Tuning a nanobody against ATP synthase subunit F

The starting design is a 118-residue nanobody that sits across a helix and a neighboring strand of its target, ATP synthase subunit F from Clostridia. All structures and binding effects described here are computed predictions, not measurements.

Target sequence: MKSFLISDNIDTLIGMRLSGVDGVICQTREEVLKTIEEKIKDVSIGVIVVTDIIKNMATTEIMEYKIKLDKTLIVEIPSINSKYEKNYITKYIRDSIGVKF

Starting nanobody: QVQLQESGGGLVQAGGSLRLSCAASAALSSDYIMGWYRQAPGKERAAAAAATYDGSYGAADSVKGRFTISRDNAKNTVYLQMNSLKPEDTAVYYCAAWNIYRSGRDYWGQGTQVTVSS

Co-folded model of the target and the binder:
Amino acid sequence: MKSFLISDNIDTLIGMRLSGVDGVICQTREEVLKTIEEKIKDVSIGVIVVTDIIKNMATTEIMEYKIKLDKTLIVEIPSINSKYEKNYITKYIRDSIGVKF
Amino acid sequence: QVQLQESGGGLVQAGGSLRLSCAASAALSSDYIMGWYRQAPGKERAAAAAATYDGSYGAADSVKGRFTISRDNAKNTVYLQMNSLKPEDTAVYYCAAWNIYRSGRDYWGQGTQVTVSS
Repeated sequence: MKSFLISDNIDTLIGMRLSGVDGVICQTREEVLKTIEEKIKDVSIGVIVVTDIIKNMATTEIMEYKIKLDKTLIVEIPSINSKYEKNYITKYIRDSIGVKF
Repeated sequence: QVQLQESGGGLVQAGGSLRLSCAASAALSSDYIMGWYRQAPGKERAAAAAATYDGSYGAADSVKGRFTISRDNAKNTVYLQMNSLKPEDTAVYYCAAWNIYRSGRDYWGQGTQVTVSS
């Protein structure tokens, strides 16, 4: 089972990639929804990680996914564009979802 | 199709330095991050450092402060300056490039061996 990141910012993308989590940047609500739909079809991906900024682009839809998906977990993390340091966010993800590097 | 070519590997004493280079055969768009992975004997391949087109960069905790990545977009080349090398840094080092907007668009080099002797 792998995790996949949808991030609003490049620093989170780099930090997660350096921690072994693949991901992409999304800039619009439409990109977020398209990416989620694509990744829920990928059976190797069990966790989709979204930043709080990404979640806020598609709040209703992401909350619906959290309720109705049974094979894929959506996990929210703070964005590095909030008040947290980059290393804190990478450590938070590692500790919260058990991603091994 | 873009090809990545590493150079600069070799044998070095503990505490020494090496500089790895990776040249892309064609210009990559600004949507690509370039970086370095390494695979030590008996270990999984792990990311070491990465740099964006615009000059942002990061390094894994295990090498932070010792390894510095830099990128020359005019030469389609990324460098890894490795200082204060330790025997545990012994690995095959791979150059990689990946797209920030689209998964599955990765390029990989063939790898270059770095061996750090005690």

Numbering is sequential along each chain and follows no antibody scheme. Binder I33 and T52 rest on target I10 and I14 in the helix, and binder A47 meets target L18. Binder W98, Y37 and D106 engage target R17 through packing, a hydrogen bond and a salt bridge, respectively. In CDR3, I100 nestles among target I10, L13 and I25 and pairs its backbone with that of I25, while binder Y101 covers target I25 and Q27.

The first variant is S103D in CDR3, where the serine lies against target F4 and hydrogen bonds to target K39. Judged against the starting design, S103D confers improved predicted binding and is carried forward. The aspartate stays on F4 and forms a salt bridge with K39, so charge pairing is the likely benefit. Elsewhere, binder D61 gains a salt bridge to target R94.

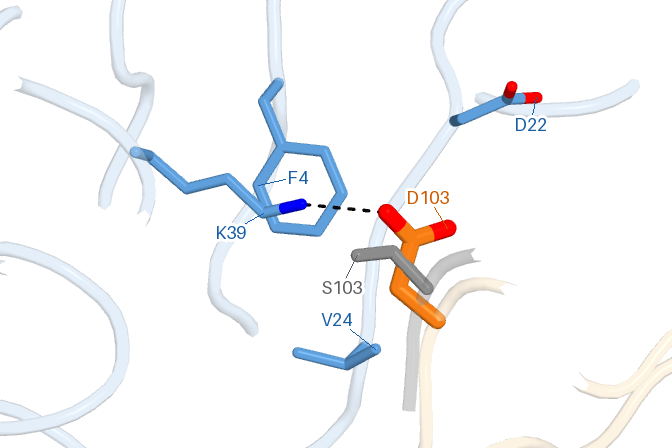
S103D beside target F4, D22, V24 and K39, with the old side chain gray, the new one orange and target residues blue. In every panel, a dashed line is a polar contact in that particular model; the description keeps to bonds found in a majority of the models.

R105Y changes a CDR3 arginine that has no consistent target contact. As modeled, it appears to impair binding and is dropped. The tyrosine only grazes target R17 and D22, while binder Y37 loses its hydrogen bond to R17 and binder T52 comes off target I10. Those losses may outweigh such light contact.

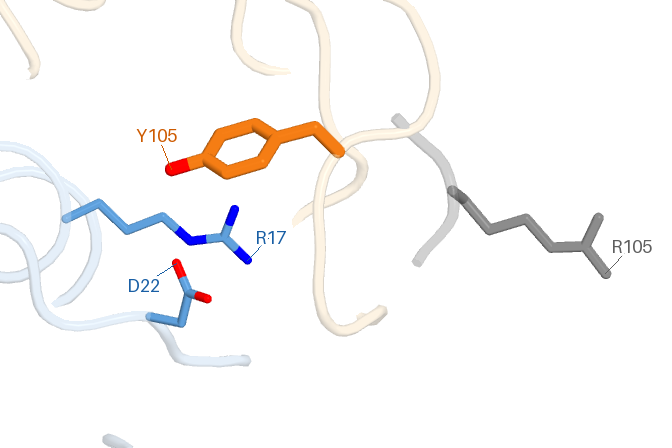
R105Y near target R17 and D22, with the old binder laid onto the new pose.

D103N neutralizes the aspartate that touches target F4 and pairs with target K39. In silico, affinity declines sharply relative to the best design so far. Asparagine still touches both residues, but the salt bridge is gone, as is the one from binder D61 to target R94. Because the two side chains are nearly the same size, charge is the likely difference.

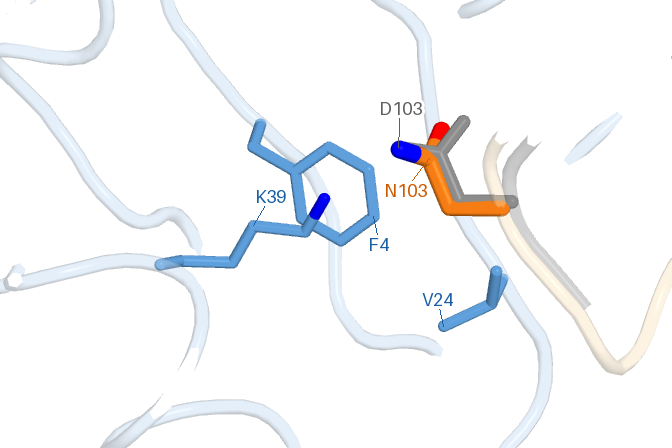
D103N with target F4, V24 and K39.

T52S removes a methyl group from the CDR2 threonine resting on target I10 and I14. Predicted binding improves, and T52S joins S103D in the best design so far. Serine only brushes those isoleucines, but binder I33 now reaches target L13 and binder S56 hydrogen bonds to target D11. The smaller residue may let its neighbors settle against the helix.

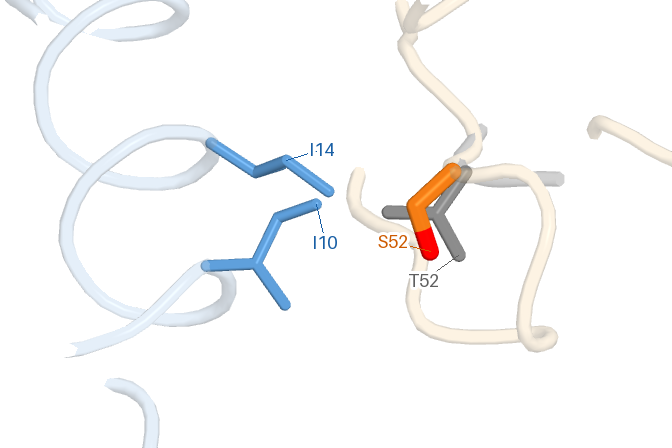
T52S with target I10 and I14.

Y57F takes the hydroxyl off a CDR2 tyrosine in light contact with target I14 and K86. Judged against the best design so far, it confers essentially no change in predicted binding and is not kept. Phenylalanine still skims I14, suggesting that the hydroxyl contributes little.

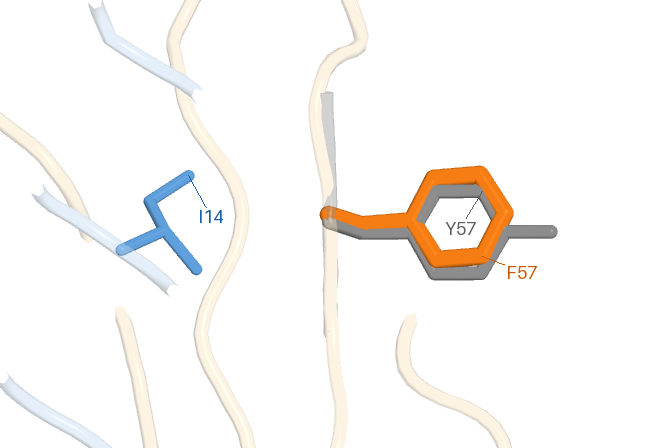
Y57F with target I14.

S56L replaces the CDR2 serine that hydrogen bonds to target D11. In the model it appears to leave binding unaffected, so serine stays. Leucine leans on target I10 instead, and the bridge from binder D61 to target R94 disappears. New hydrophobic contact may roughly offset the polar losses.

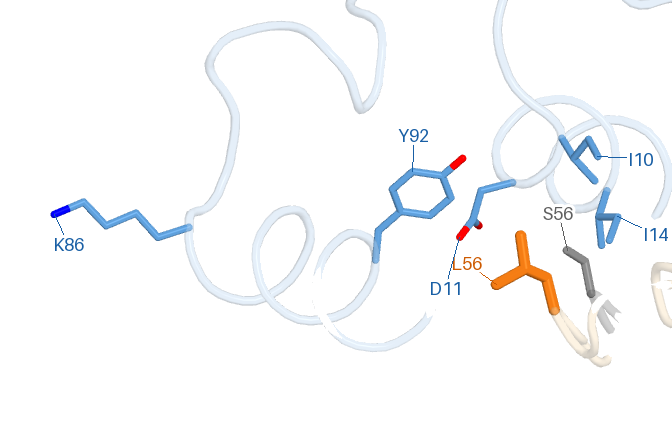
S56L among target I10, D11, I14, K86 and Y92.

A51V+G58N enlarges two CDR2 residues that graze target I14, the glycine also skimming target L18. Computed affinity is on par with the best design so far, and neither mutation is kept. Binder N58 settles against L18, while V51 has no lasting contact. The links from binder I33 to target L13 and binder S56 to target D11 are lost, perhaps canceling any gain.

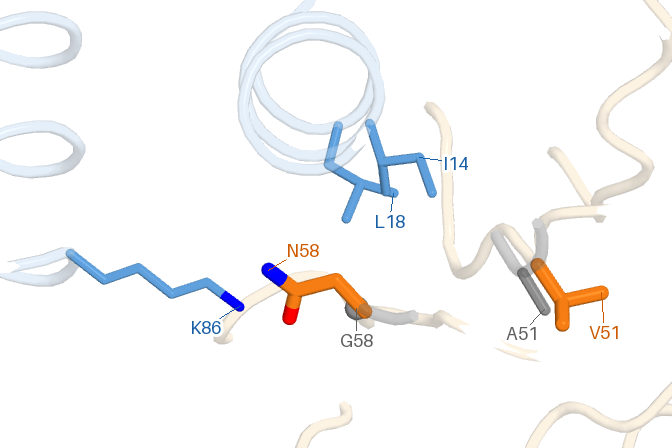
A51V+G58N with target I14, L18 and K86.

Y101G+R102K alters CDR3, where the tyrosine lies on target I25 and Q27 and hydrogen bonds to Q27, and the arginine just reaches target V24. Predicted binding deteriorates severely. Glycine only brushes target V24 and I25, and lysine does likewise with target G23 and V24. Losing the ring and loosening the loop are plausible causes, though this variant cannot separate the two mutations.

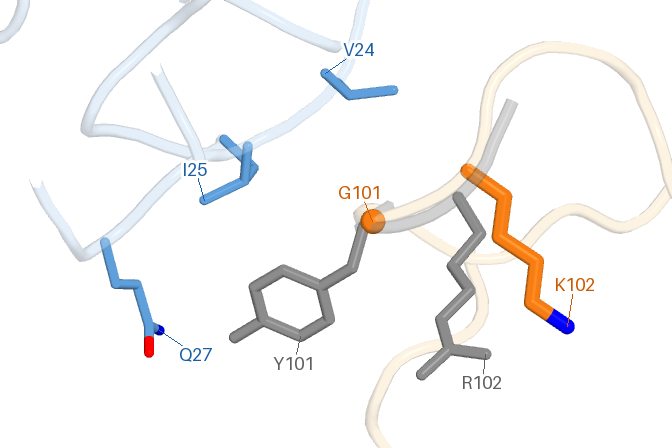
Y101G+R102K with target V24, I25 and Q27.

Y57L+G58F changes CDR2 neighbors that between them lightly touch target I14, L18 and K86. Against the best design so far, the pair confers diminished predicted binding. Leucine makes no stable contact, while phenylalanine presses on target D11 and I14. Binder D106 regains its salt bridge to target R17, but binder I33 leaves target L13 and binder S56 loses D11. The new ring may disturb how CDR2 sits.

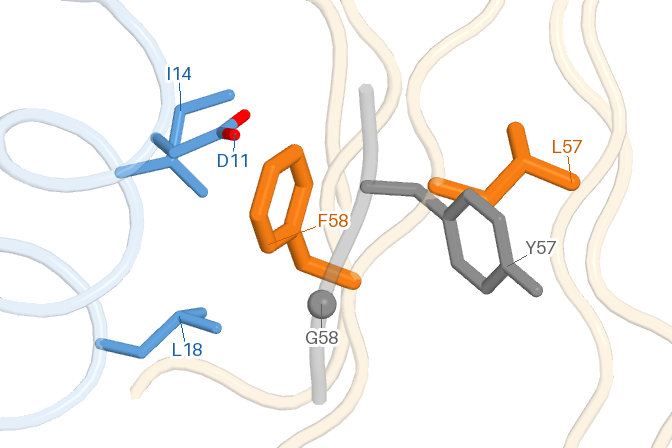
Y57L+G58F with target D11, I14 and L18.

Y101M puts a flexible hydrophobic chain in place of the ring covering target I25 and Q27. As modeled, it appears to impair binding. Methionine keeps I25 but gives up both the packing and the hydrogen bond at Q27, and binder I33 loses target L13. Contact with I25 alone seems insufficient.

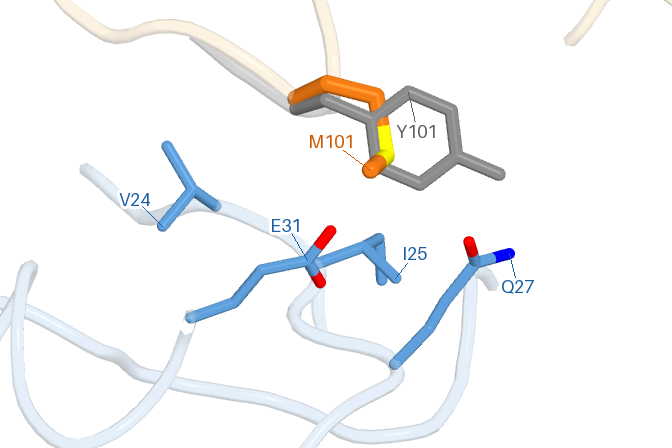
Y101M with target V24, I25, Q27 and E31.

G58F now comes alone, at the glycine that skims target I14 and L18. In silico, affinity falls far below that of the best design so far. The ring contacts target D11, I14 and K86, and binder D106 again pairs with target R17. However, binder I33, S56 and D61 lose their links to target L13, D11 and R94, respectively. A large ring here probably unseats the surrounding interface, whereas the smaller asparagine is tolerated alongside A51V.

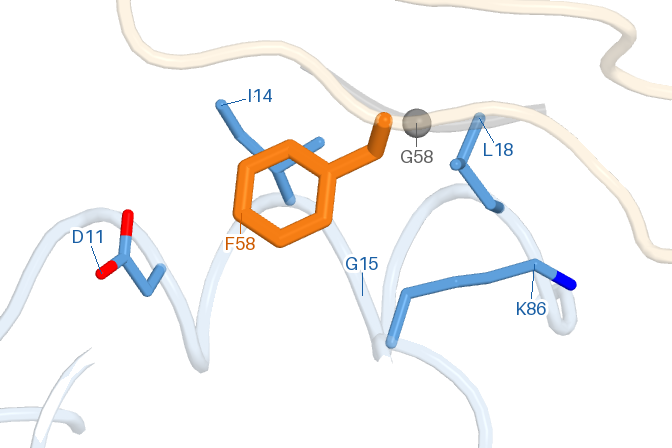
G58F with target D11, I14, G15, L18 and K86.

R102Q removes the charge from the CDR3 arginine that just reaches target V24. Predicted binding holds steady, and arginine is retained. Glutamine makes the same glancing contact, so this side chain seems to matter little. That points toward Y101G as the main liability in Y101G+R102K.

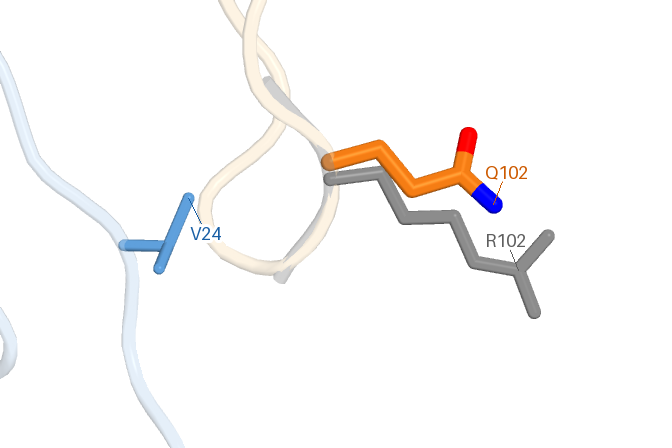
R102Q with target V24.

D54W places a large aromatic where a CDR2 aspartate grazes target I10. Compared with the best design so far, it confers no appreciable change in predicted binding and is set aside. Tryptophan finds no regular partner, so it probably points away from the interface. Binder I33 and D61 lose target L13 and R94, and the contacts do not explain why that costs so little.

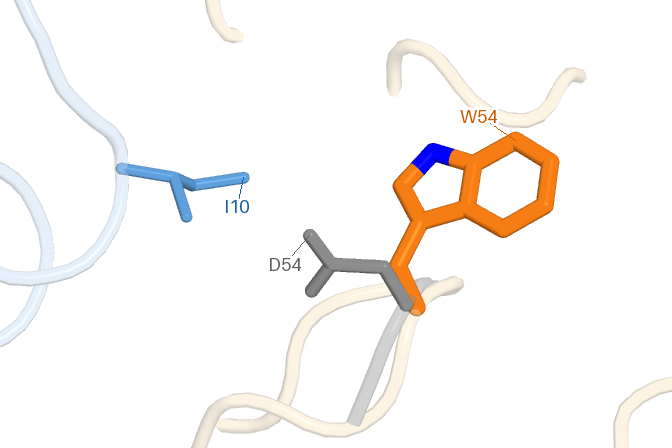
D54W with target I10.

D54T+Y101F changes that same peripheral aspartate along with the tyrosine that covers target I25 and hydrogen bonds to target Q27. The modeled pair appears to leave binding unaffected and is not adopted. Threonine makes no lasting contact, and phenylalanine covers both I25 and Q27 without the hydrogen bond. This suggests that the ring matters more than its hydroxyl.

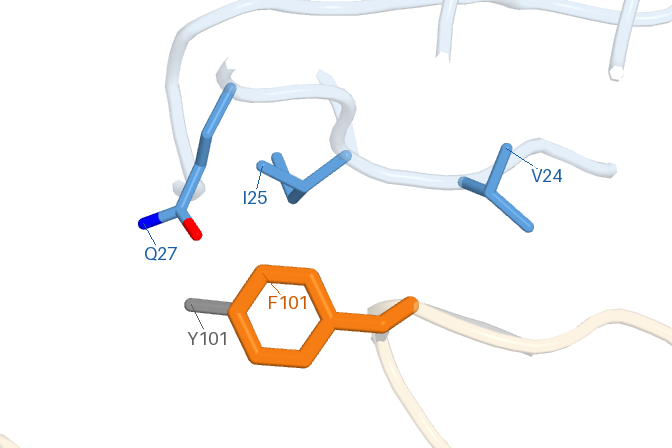
Y101F with target V24, I25 and Q27.

I33V+R105Y shortens the CDR1 isoleucine lying on target L13 and I14, and again replaces the uninvolved CDR3 arginine. In silico, affinity improves over the best design so far, and both mutations are carried forward. Valine keeps I14, and tyrosine brushes target R17. Binder W98 now also packs against L13 and I14, and the backbone of binder R102 hydrogen bonds to R17, although binder Y37 loses its bond there. Valine may make room for the tryptophan. Still, I33V is never tested alone and R105Y is unfavorable in an earlier background, so the credit belongs to the pair.

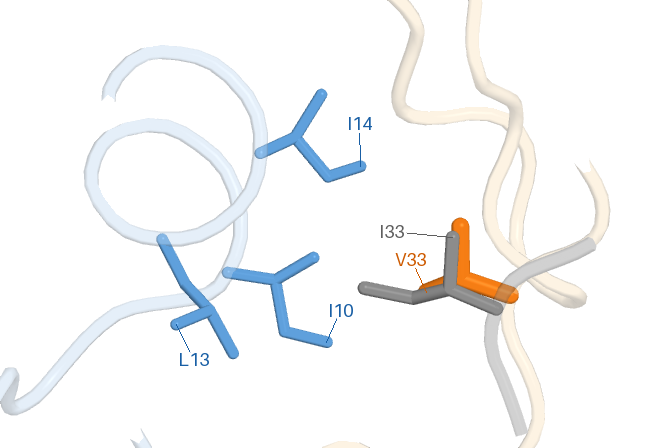
I33V with target I10, L13 and I14.

Y101R puts a long, charged side chain where tyrosine covers target I25 and Q27. Predicted binding deteriorates versus the best design so far. Arginine keeps the packing and hydrogen bond at Q27 but loses I25. Binder D103 gains packing against target K39, yet binder V33 leaves target I14 and the backbones of binder R102 and G104 release target R17. Together with Y101M, this suggests that the position needs to cover both I25 and Q27.

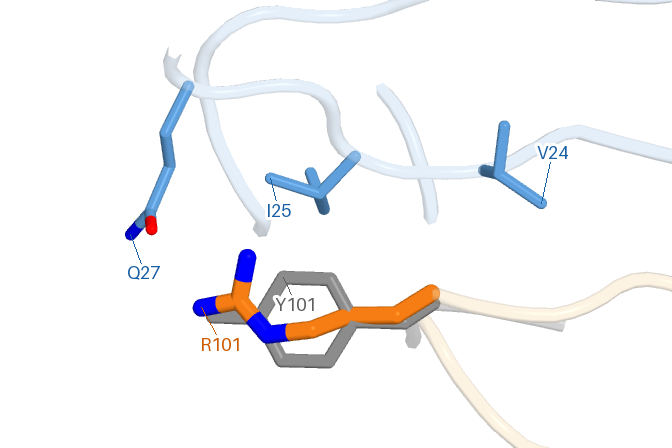
Y101R with target V24, I25 and Q27.

D103N returns in the current background, where the aspartate touches target F4 and pairs with target K39 but also sits near the negative target D22. Judged against the best design so far, it confers diminished predicted binding. Asparagine keeps F4 and hydrogen bonds to K39, while the backbone bonds from binder R102 and G104 to target R17, and from G104 to D22, disappear. The salt bridge seems worth more than relief from the nearby like charge.

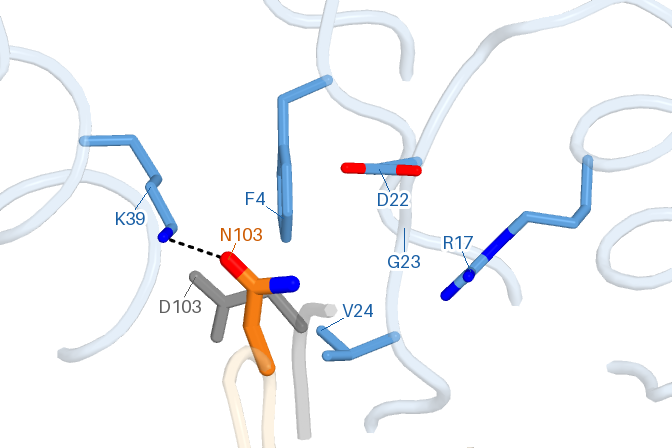
D103N with target F4, R17, D22, G23, V24 and K39.

The best design overall is I33V+T52S+S103D+R105Y, which is predicted to bind far better than the start and has a confidently modeled interface.

Final sequence: QVQLQESGGGLVQAGGSLRLSCAASAALSSDYVMGWYRQAPGKERAAAAAASYDGSYGAADSVKGRFTISRDNAKNTVYLQMNSLKPEDTAVYYCAAWNIYRDGYDYWGQGTQVTVSS

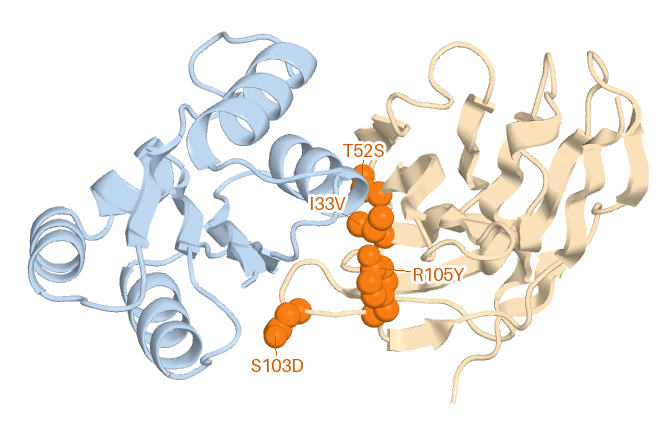
The whole final complex, with the target pale blue, the binder pale orange and the side chains that differ from the start as orange spheres.

For this target, the predictions favor hydrophobic cover over I10, L13, I14 and L18 of its helix, supplied by binder V33, A47, A50, W98 and I100. Backbone hydrogen bonds anchor CDR3, from binder I100 to target I25 and from binder R102 and G104 to target R17. The clearest side-chain preferences are a negative charge at binder 103, facing target K39, and an aromatic ring at binder 101, spanning target I25 and Q27.

They also favor a small serine at binder 52, and valine at 33 together with tyrosine at 105. Binder positions 54, 56 and 102 look tolerant, as does phenylalanine at 57. The changes they disfavor are neutralizing 103, removing the ring at 101 and putting a bulky aromatic at 58, where new local contacts come at the expense of the surrounding interface.